A binder for this site on the small subunit of NADH-dependent nitrite reductase faces a mixed chemical problem. The strands offer greasy side chains to cover and backbone groups to pair with, while the surrounding aspartates and glutamates favor water or polar partners. The binder here is an antibody Fv, numbered sequentially along each chain. All structures and binding effects below are computed predictions, with no experiment behind them.

Target: MSFAVSWETICHKNDIVANSGRAALIDGEQVAIFRVSLDGSEQYFALANYCPFSHANVISRGIVGSLDGRLVVASPIYKEHFDLQTGVCLEDDSVVLQTWAVQLDGDQIQVATVDEEVAV

Starting design: VH: EVQLLESGGGVVQPGGSLRLSCAASGFTVLLYVMNWVRQAPGRGLEWVSAIGSKKGKTYYADSVKGRFTISRDNSKNTLYLQMNSLRAEDTAVYYCAKGDLIFLGNWATQIMAYWGQGTLVTVSS VL: DIVMTQSPLSLPVTPGEPASISCRSSQSLQHSDGINLLDWYLQKPGQSPQLLIYLASNRFSGVPDRFSGSGSGTDFTLKISRVEAEDVGVYYCMQNFQVPLTFGQGTRLEIK

The two are predicted to dock like this:
């Protein structure tokens, strides 16, 4: 069971301040894209920008950090922590933000979209 | 923590109907491929059906096509299997399974990484 | 439909000894980029199936390193380097190359 993947170019990596997020529109959805610089390495993450606790598109404005060895973002209003890799809320694991795969093509940040209508 | 809980199994006569539910927690059902897999008593595993993420394209084994319908309800974070025109050979434990995506460049596939405990369906006269 | 054939169907093993399970498919499971769409599951007594190996050779998270998968095309092998009592159960290979997804018959591993 195979699905086609399209990589959408979003921005240059330097359009995101280190250890912060920026909102983008992908496939009609607001996505929070994070650039995390730690110990000489960089990682990129993409989560839904909608926070289900505050009912607002605010996740990209959250504070990036580390909690119990996990990279997280704290939602701006109620301070729930979401794991940047999985989208899981640390305070309530029944709440999960959607994630997207992210890659660099050179210095360009790309986000994956899956076309489930195309099967091999 | 990902958890899946199937329910709705029971005893039903041939030709009858049942709806199975799979309540999910720790992830959003809409965002993943979801599968039903069954196991007849004392037998091996048989894949039954899947529903894709977001747009929800549906897939069926030939043995159930036209009789079973996979669906989901985002407000309840629940996967369903509507089973109609049941036959003795549909007797099985039914599992739901979360399909995680593995990205492989310009294509992706699913792996059934997390499974529920199963619910028993018995079709008997 | 792709037919998956496992051997042996029954595998009694002394604790500490290696075990090997064969899985063969009626057609190639290899994608054009060389990736083999073959997964391995374990069903312990009274439990749901659990994923062990995906894409022929990748161990799933939390699976002990005594489990390994190999093979390509139509011929695949699951190996356990030293069998432990907790490894008892039925092992299934599954092809994910095309719909419908299909499993092998299962291999029952037991401690003798």

Each mutant is compared with the parent, the best design so far. Binder residues are marked heavy or light.

## Heavy S53Q

Heavy Ser53, in CDR-H2, hydrogen-bonds through its backbone to target Glu116. Does S53Q reduce the binder's affinity?

Prediction: No, it stays about the same. Glutamine keeps the backbone bond, and both it and heavy Leu101 now touch target Val114. These additions seem to count for little, and the parent stays.

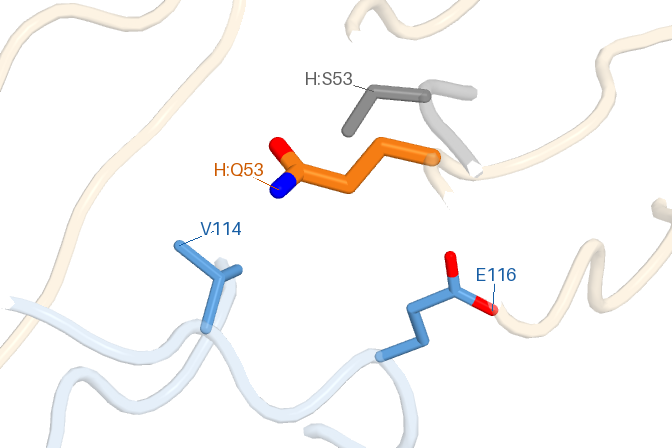
Heavy S53Q beside target Val114 and Glu116, with the old side chain gray, the new one orange and target residues blue. Throughout, dashed lines are the polar contacts of just the one model drawn; the text goes by what most predictions agree on, which may be fewer bonds.

## Light N96S

Light Asn96, in CDR-L3, rests against target Met1 and bonds to its backbone through both main chain and side chain. Does N96S gain or lose affinity?

Prediction: Neither, to any clear degree. Serine keeps only the main-chain bond, and heavy Gln110 also leaves Met1. The asparagine side chain appears dispensable, but the mutation is not adopted.

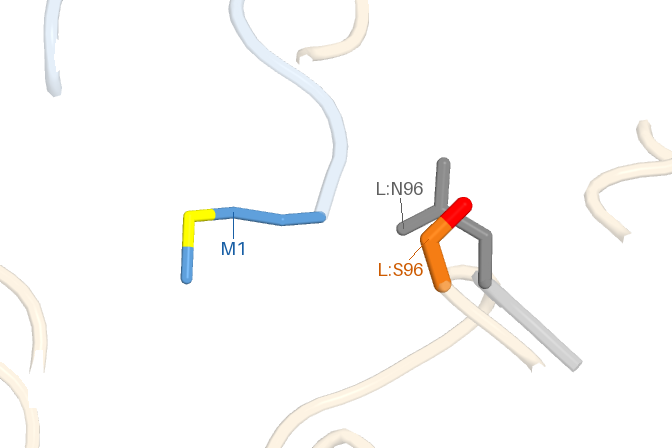
Light N96S beside target Met1.

## Heavy F103G

Heavy Phe103, in CDR-H3, lies against target Val5, Ala101, Ala112 and Val114. How does F103G alter the interaction?

Prediction: It is diminished, and the mutant is dropped. No reliable pose emerges, so its contacts are unknown. Removing the ring probably uncovers this hydrophobic patch and loosens the loop.

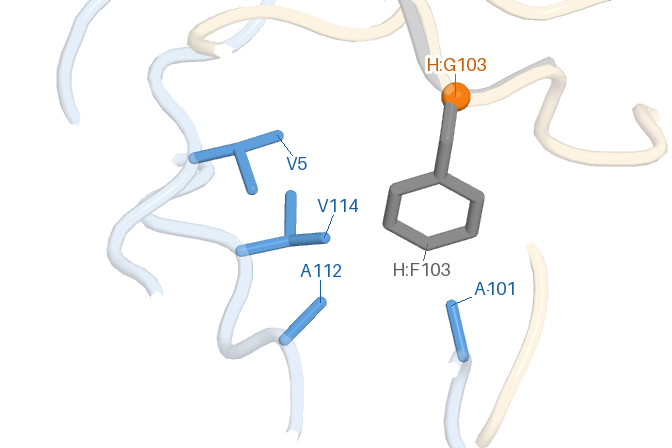
Heavy F103G laid onto the parent's pose, with target Val5, Ala101, Ala112 and Val114.

## Light N96F

Light Asn96 again contacts target Met1 through packing and hydrogen bonds. Does N96F reduce affinity?

Prediction: Yes, and the parent stays. The mutant cannot be placed with confidence. Since serine is tolerated, the likelier trouble is the ring's bulk beside the target's N-terminus, rather than loss of the amide.

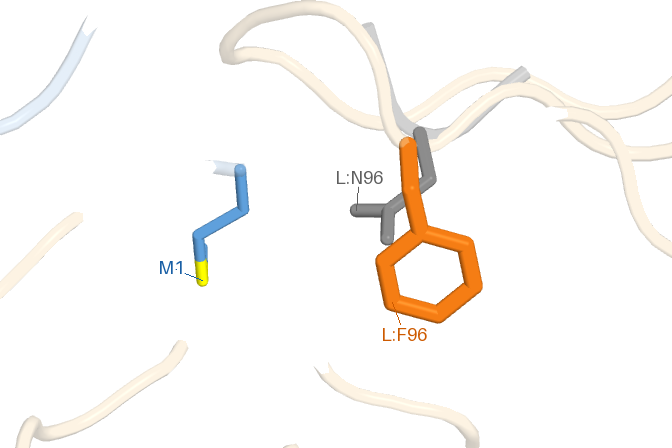
Light N96F laid onto the parent's pose, with target Met1.

## Heavy L101F

Heavy Leu101, in CDR-H3, sits against target Phe3. Does L101F gain or lose affinity?

Prediction: Neither; it is essentially unchanged. The ring covers Phe3 and reaches target Val114, while heavy Lys54 forms a salt bridge with target Asp27. Leucine apparently supplies enough hydrophobic surface already, and it is retained.

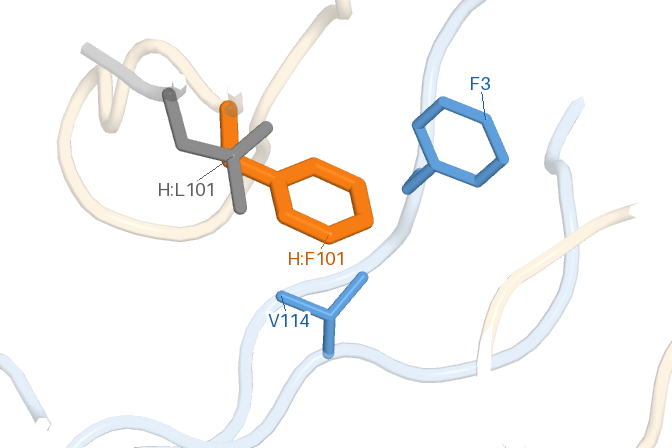
Heavy L101F beside target Phe3 and Val114.

## Heavy F103Y

Heavy Phe103 covers the patch formed by target Val5, Ala101, Ala112 and Val114. What does F103Y do to the interaction?

Prediction: It is enhanced, and this mutant becomes the parent. Tyrosine holds the same patch and extends to target Trp7. Its slightly longer reach may improve the fit, though no hydrogen bond appears for the hydroxyl.

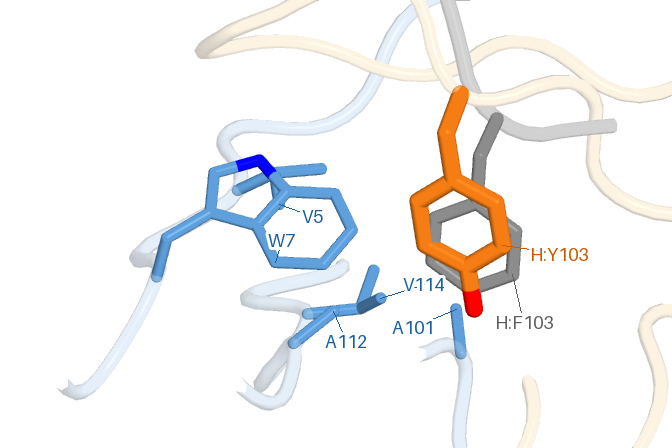
Heavy F103Y among target Val5, Trp7, Ala101, Ala112 and Val114.

## Heavy L101I

In the new parent, heavy Leu101 touches both target Phe3 and Val114. Does L101I reduce affinity?

Prediction: Yes, so leucine stays. Isoleucine makes no lasting contact with the target. Heavy Tyr103 also loses target Trp7, and heavy Lys57 loses target Glu117. Shape seems to matter, because isoleucine is as greasy as leucine but branches next to the backbone, whereas leucine and phenylalanine branch farther out.

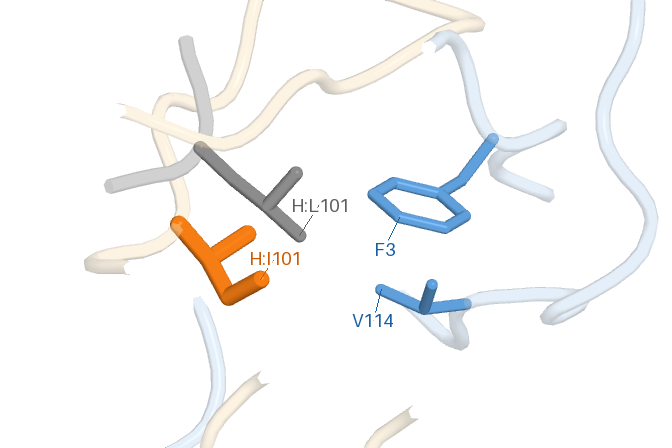
Heavy L101I beside target Phe3 and Val114.

## Heavy T28K

Heavy Thr28, in CDR-H1, only grazes target Val96. Is affinity gained or lost with T28K?

Prediction: Neither, and the parent stands. Lysine lies against Val96 but finds no salt bridge, while heavy Lys57 slips off target Glu117. An unpaired positive charge seems to offer little, even near an acidic surface.

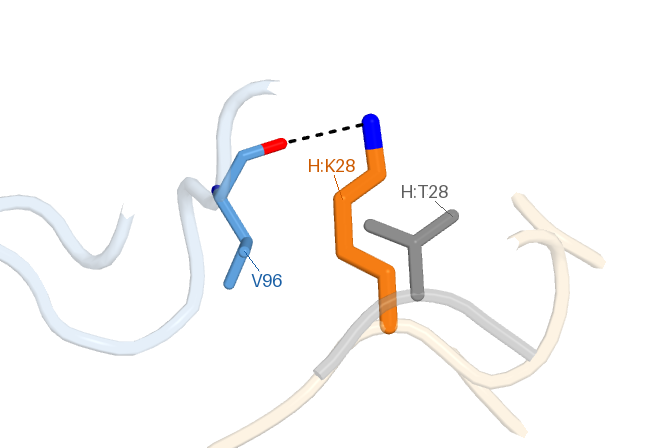
Heavy T28K beside target Val96.

## Heavy V33I

Heavy Val33, in CDR-H1, contacts target Phe3. How does V33I alter the interaction?

Prediction: It is left much as it was. Isoleucine keeps Phe3 and reaches target Glu116, and light Val99 meets target Met1. There is apparently room for the extra carbon but little reward, so valine remains.

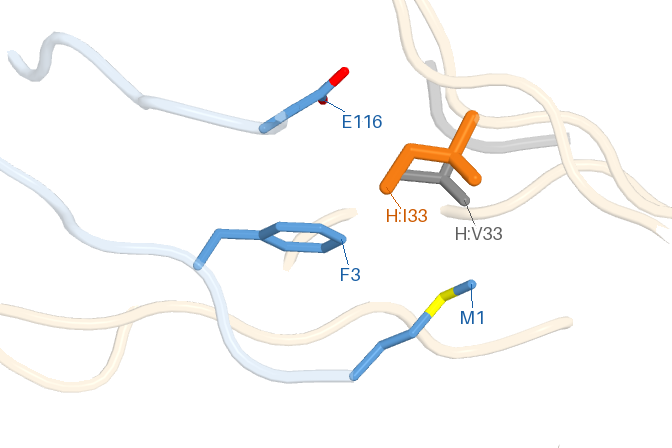
Heavy V33I with target Met1, Phe3 and Glu116.

## Heavy Y59H

Heavy Tyr59, in CDR-H2, leans on target Met1 and hydrogen-bonds to the backbone of target Glu116. Does Y59H reduce affinity?

Prediction: No, it stays about level. Histidine keeps the Met1 contact and gives up the bond, which suggests that this bond contributes little. The parent is kept.

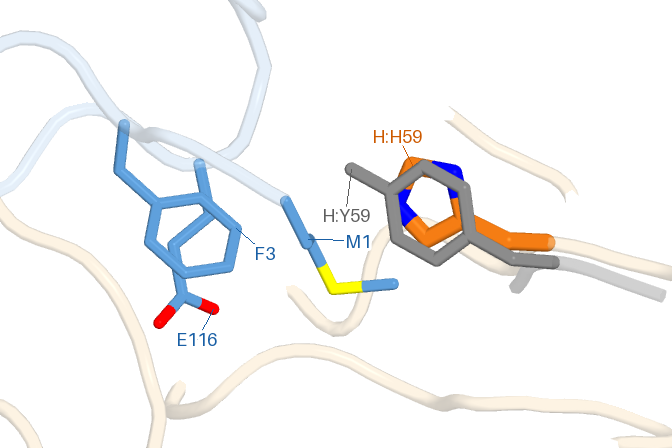
Heavy Y59H with target Met1, Phe3 and Glu116.

## Light L101F

Light Leu101, in CDR-L3, just brushes target Met1. Does light L101F gain or lose affinity?

Prediction: Neither, so it is not carried forward. The ring settles against Met1, and light Phe97 gains a main-chain bond to that residue, but heavy Gln110 loses its contact there. These changes may simply offset one another.

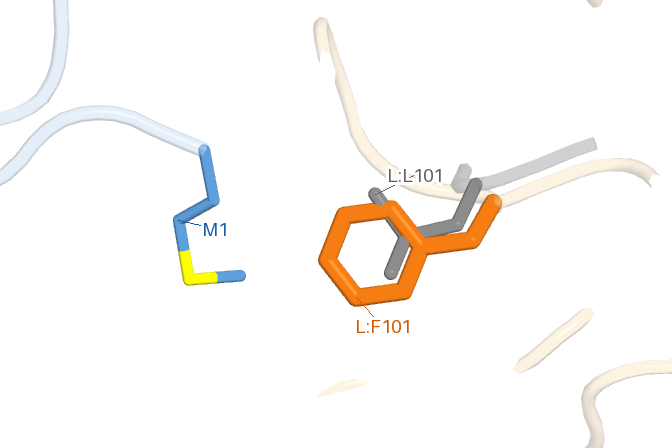
Light L101F beside target Met1.

## Heavy S53L

In this parent, heavy Ser53 bonds to target Glu116 through both backbone and hydroxyl. How does S53L affect the interaction?

Prediction: It is largely unaltered, and serine stays. Leucine keeps the backbone bond and touches target Val114 and Glu116. Heavy Lys54 gains hydrogen bonds to target Gln98 and Glu116, while heavy Tyr59 loses its Glu116 bond and heavy Lys57 leaves target Glu117. As with glutamine, the position seems indifferent to its side chain.

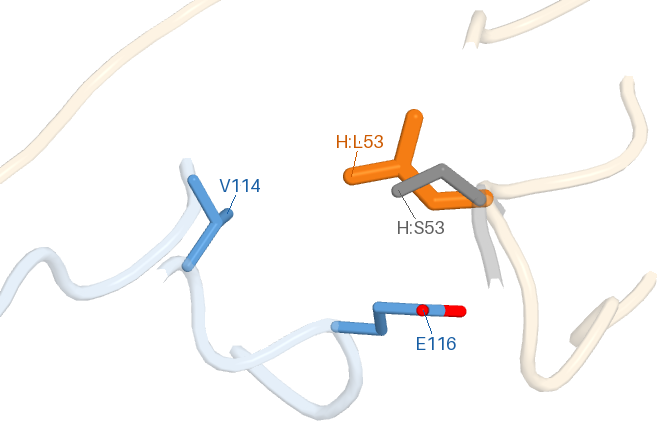
Heavy S53L beside target Val114 and Glu116.

## Heavy L31Y

Heavy Leu31, in CDR-H1, rests on target Gln98. Does L31Y reduce affinity?

Prediction: No, it raises it, and this mutant becomes the parent. Tyrosine keeps Gln98, lies against target Glu29 and hydrogen-bonds to it. Heavy Lys54 forms a salt bridge with target Asp27, and heavy Glu1 gains a main-chain bond to target Asp93, although their like charges sit close. A ring tipped with a hydrogen-bond donor plausibly suits this polar rim better than leucine does.

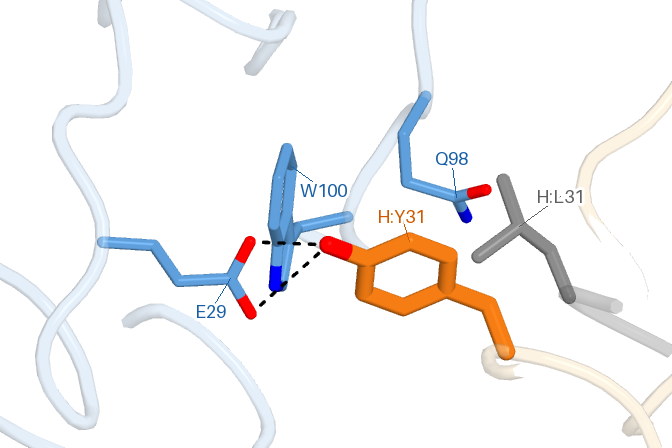
Heavy L31Y with target Glu29, Gln98 and Trp100.

## Heavy L101S

Heavy Leu101 still spans target Phe3 and Val114. Does L101S gain or lose affinity?

Prediction: It loses a great deal and is set aside. Serine leaves Phe3 and scarcely reaches Val114. Heavy Tyr31 loses its bond to target Glu29, and heavy Glu1 moves away from target Asp93. Heavy Gln110 now touches Phe3 and heavy Tyr59 bonds to target Glu117, without making up the loss. A small polar residue probably leaves a gap in the hydrophobic center.

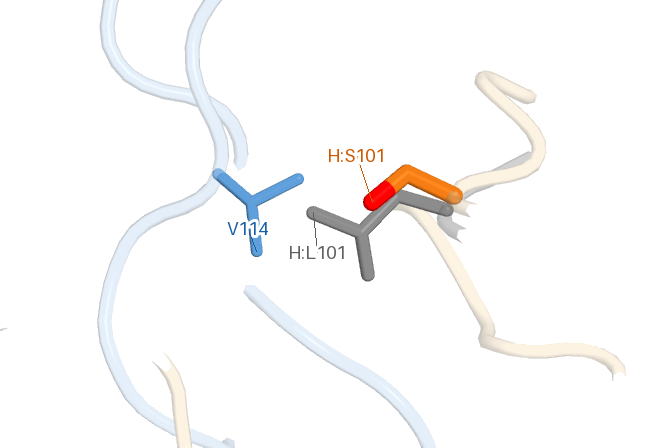
Heavy L101S beside target Val114, with the parent laid onto the mutant's pose.

## What this target wants

The best design carries heavy F103Y and L31Y. It is predicted to bind far better than the start, with moderate confidence in the modelled interface.

Final design: VH: EVQLLESGGGVVQPGGSLRLSCAASGFTVLYYVMNWVRQAPGRGLEWVSAIGSKKGKTYYADSVKGRFTISRDNSKNTLYLQMNSLRAEDTAVYYCAKGDLIYLGNWATQIMAYWGQGTLVTVSS VL: DIVMTQSPLSLPVTPGEPASISCRSSQSLQHSDGINLLDWYLQKPGQSPQLLIYLASNRFSGVPDRFSGSGSGTDFTLKISRVEAEDVGVYYCMQNFQVPLTFGQGTRLEIK

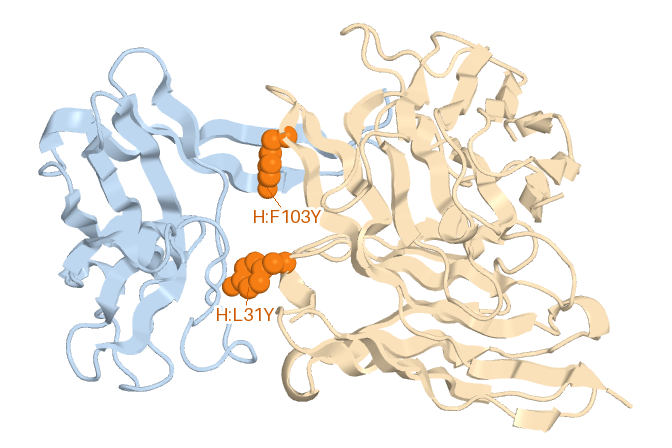
The final complex, with the target pale blue, the binder pale orange and side chains that differ from the start as orange spheres.

The predictions favor an interface built on CDR-H3. Heavy Asn106 and Ala108 pair backbone to backbone with target Val5 and Phe3, while heavy 101 and 103 cover the hydrophobic surface. At heavy 103 they favor an aromatic ring over target Val5, Ala101, Ala112 and Val114, with tyrosine ahead of phenylalanine, although its Trp7 contact does not persist in the final model. At heavy 101 they favor leucine or phenylalanine against target Phe3 and Val114.

At the acidic rim, they favor tyrosine at heavy 31, bonded to target Glu29, near the salt bridges from heavy Lys54 to target Asp27 and Glu29. At light 96, a compact residue such as asparagine or serine preserves the main-chain bond to target Met1.

The substitutions tried at heavy 28, 33, 53 and 59 and light 101 make little predicted difference, even when they add contacts. The models argue against glycine at heavy 103, isoleucine or especially serine at heavy 101, and a bulky ring at light 96.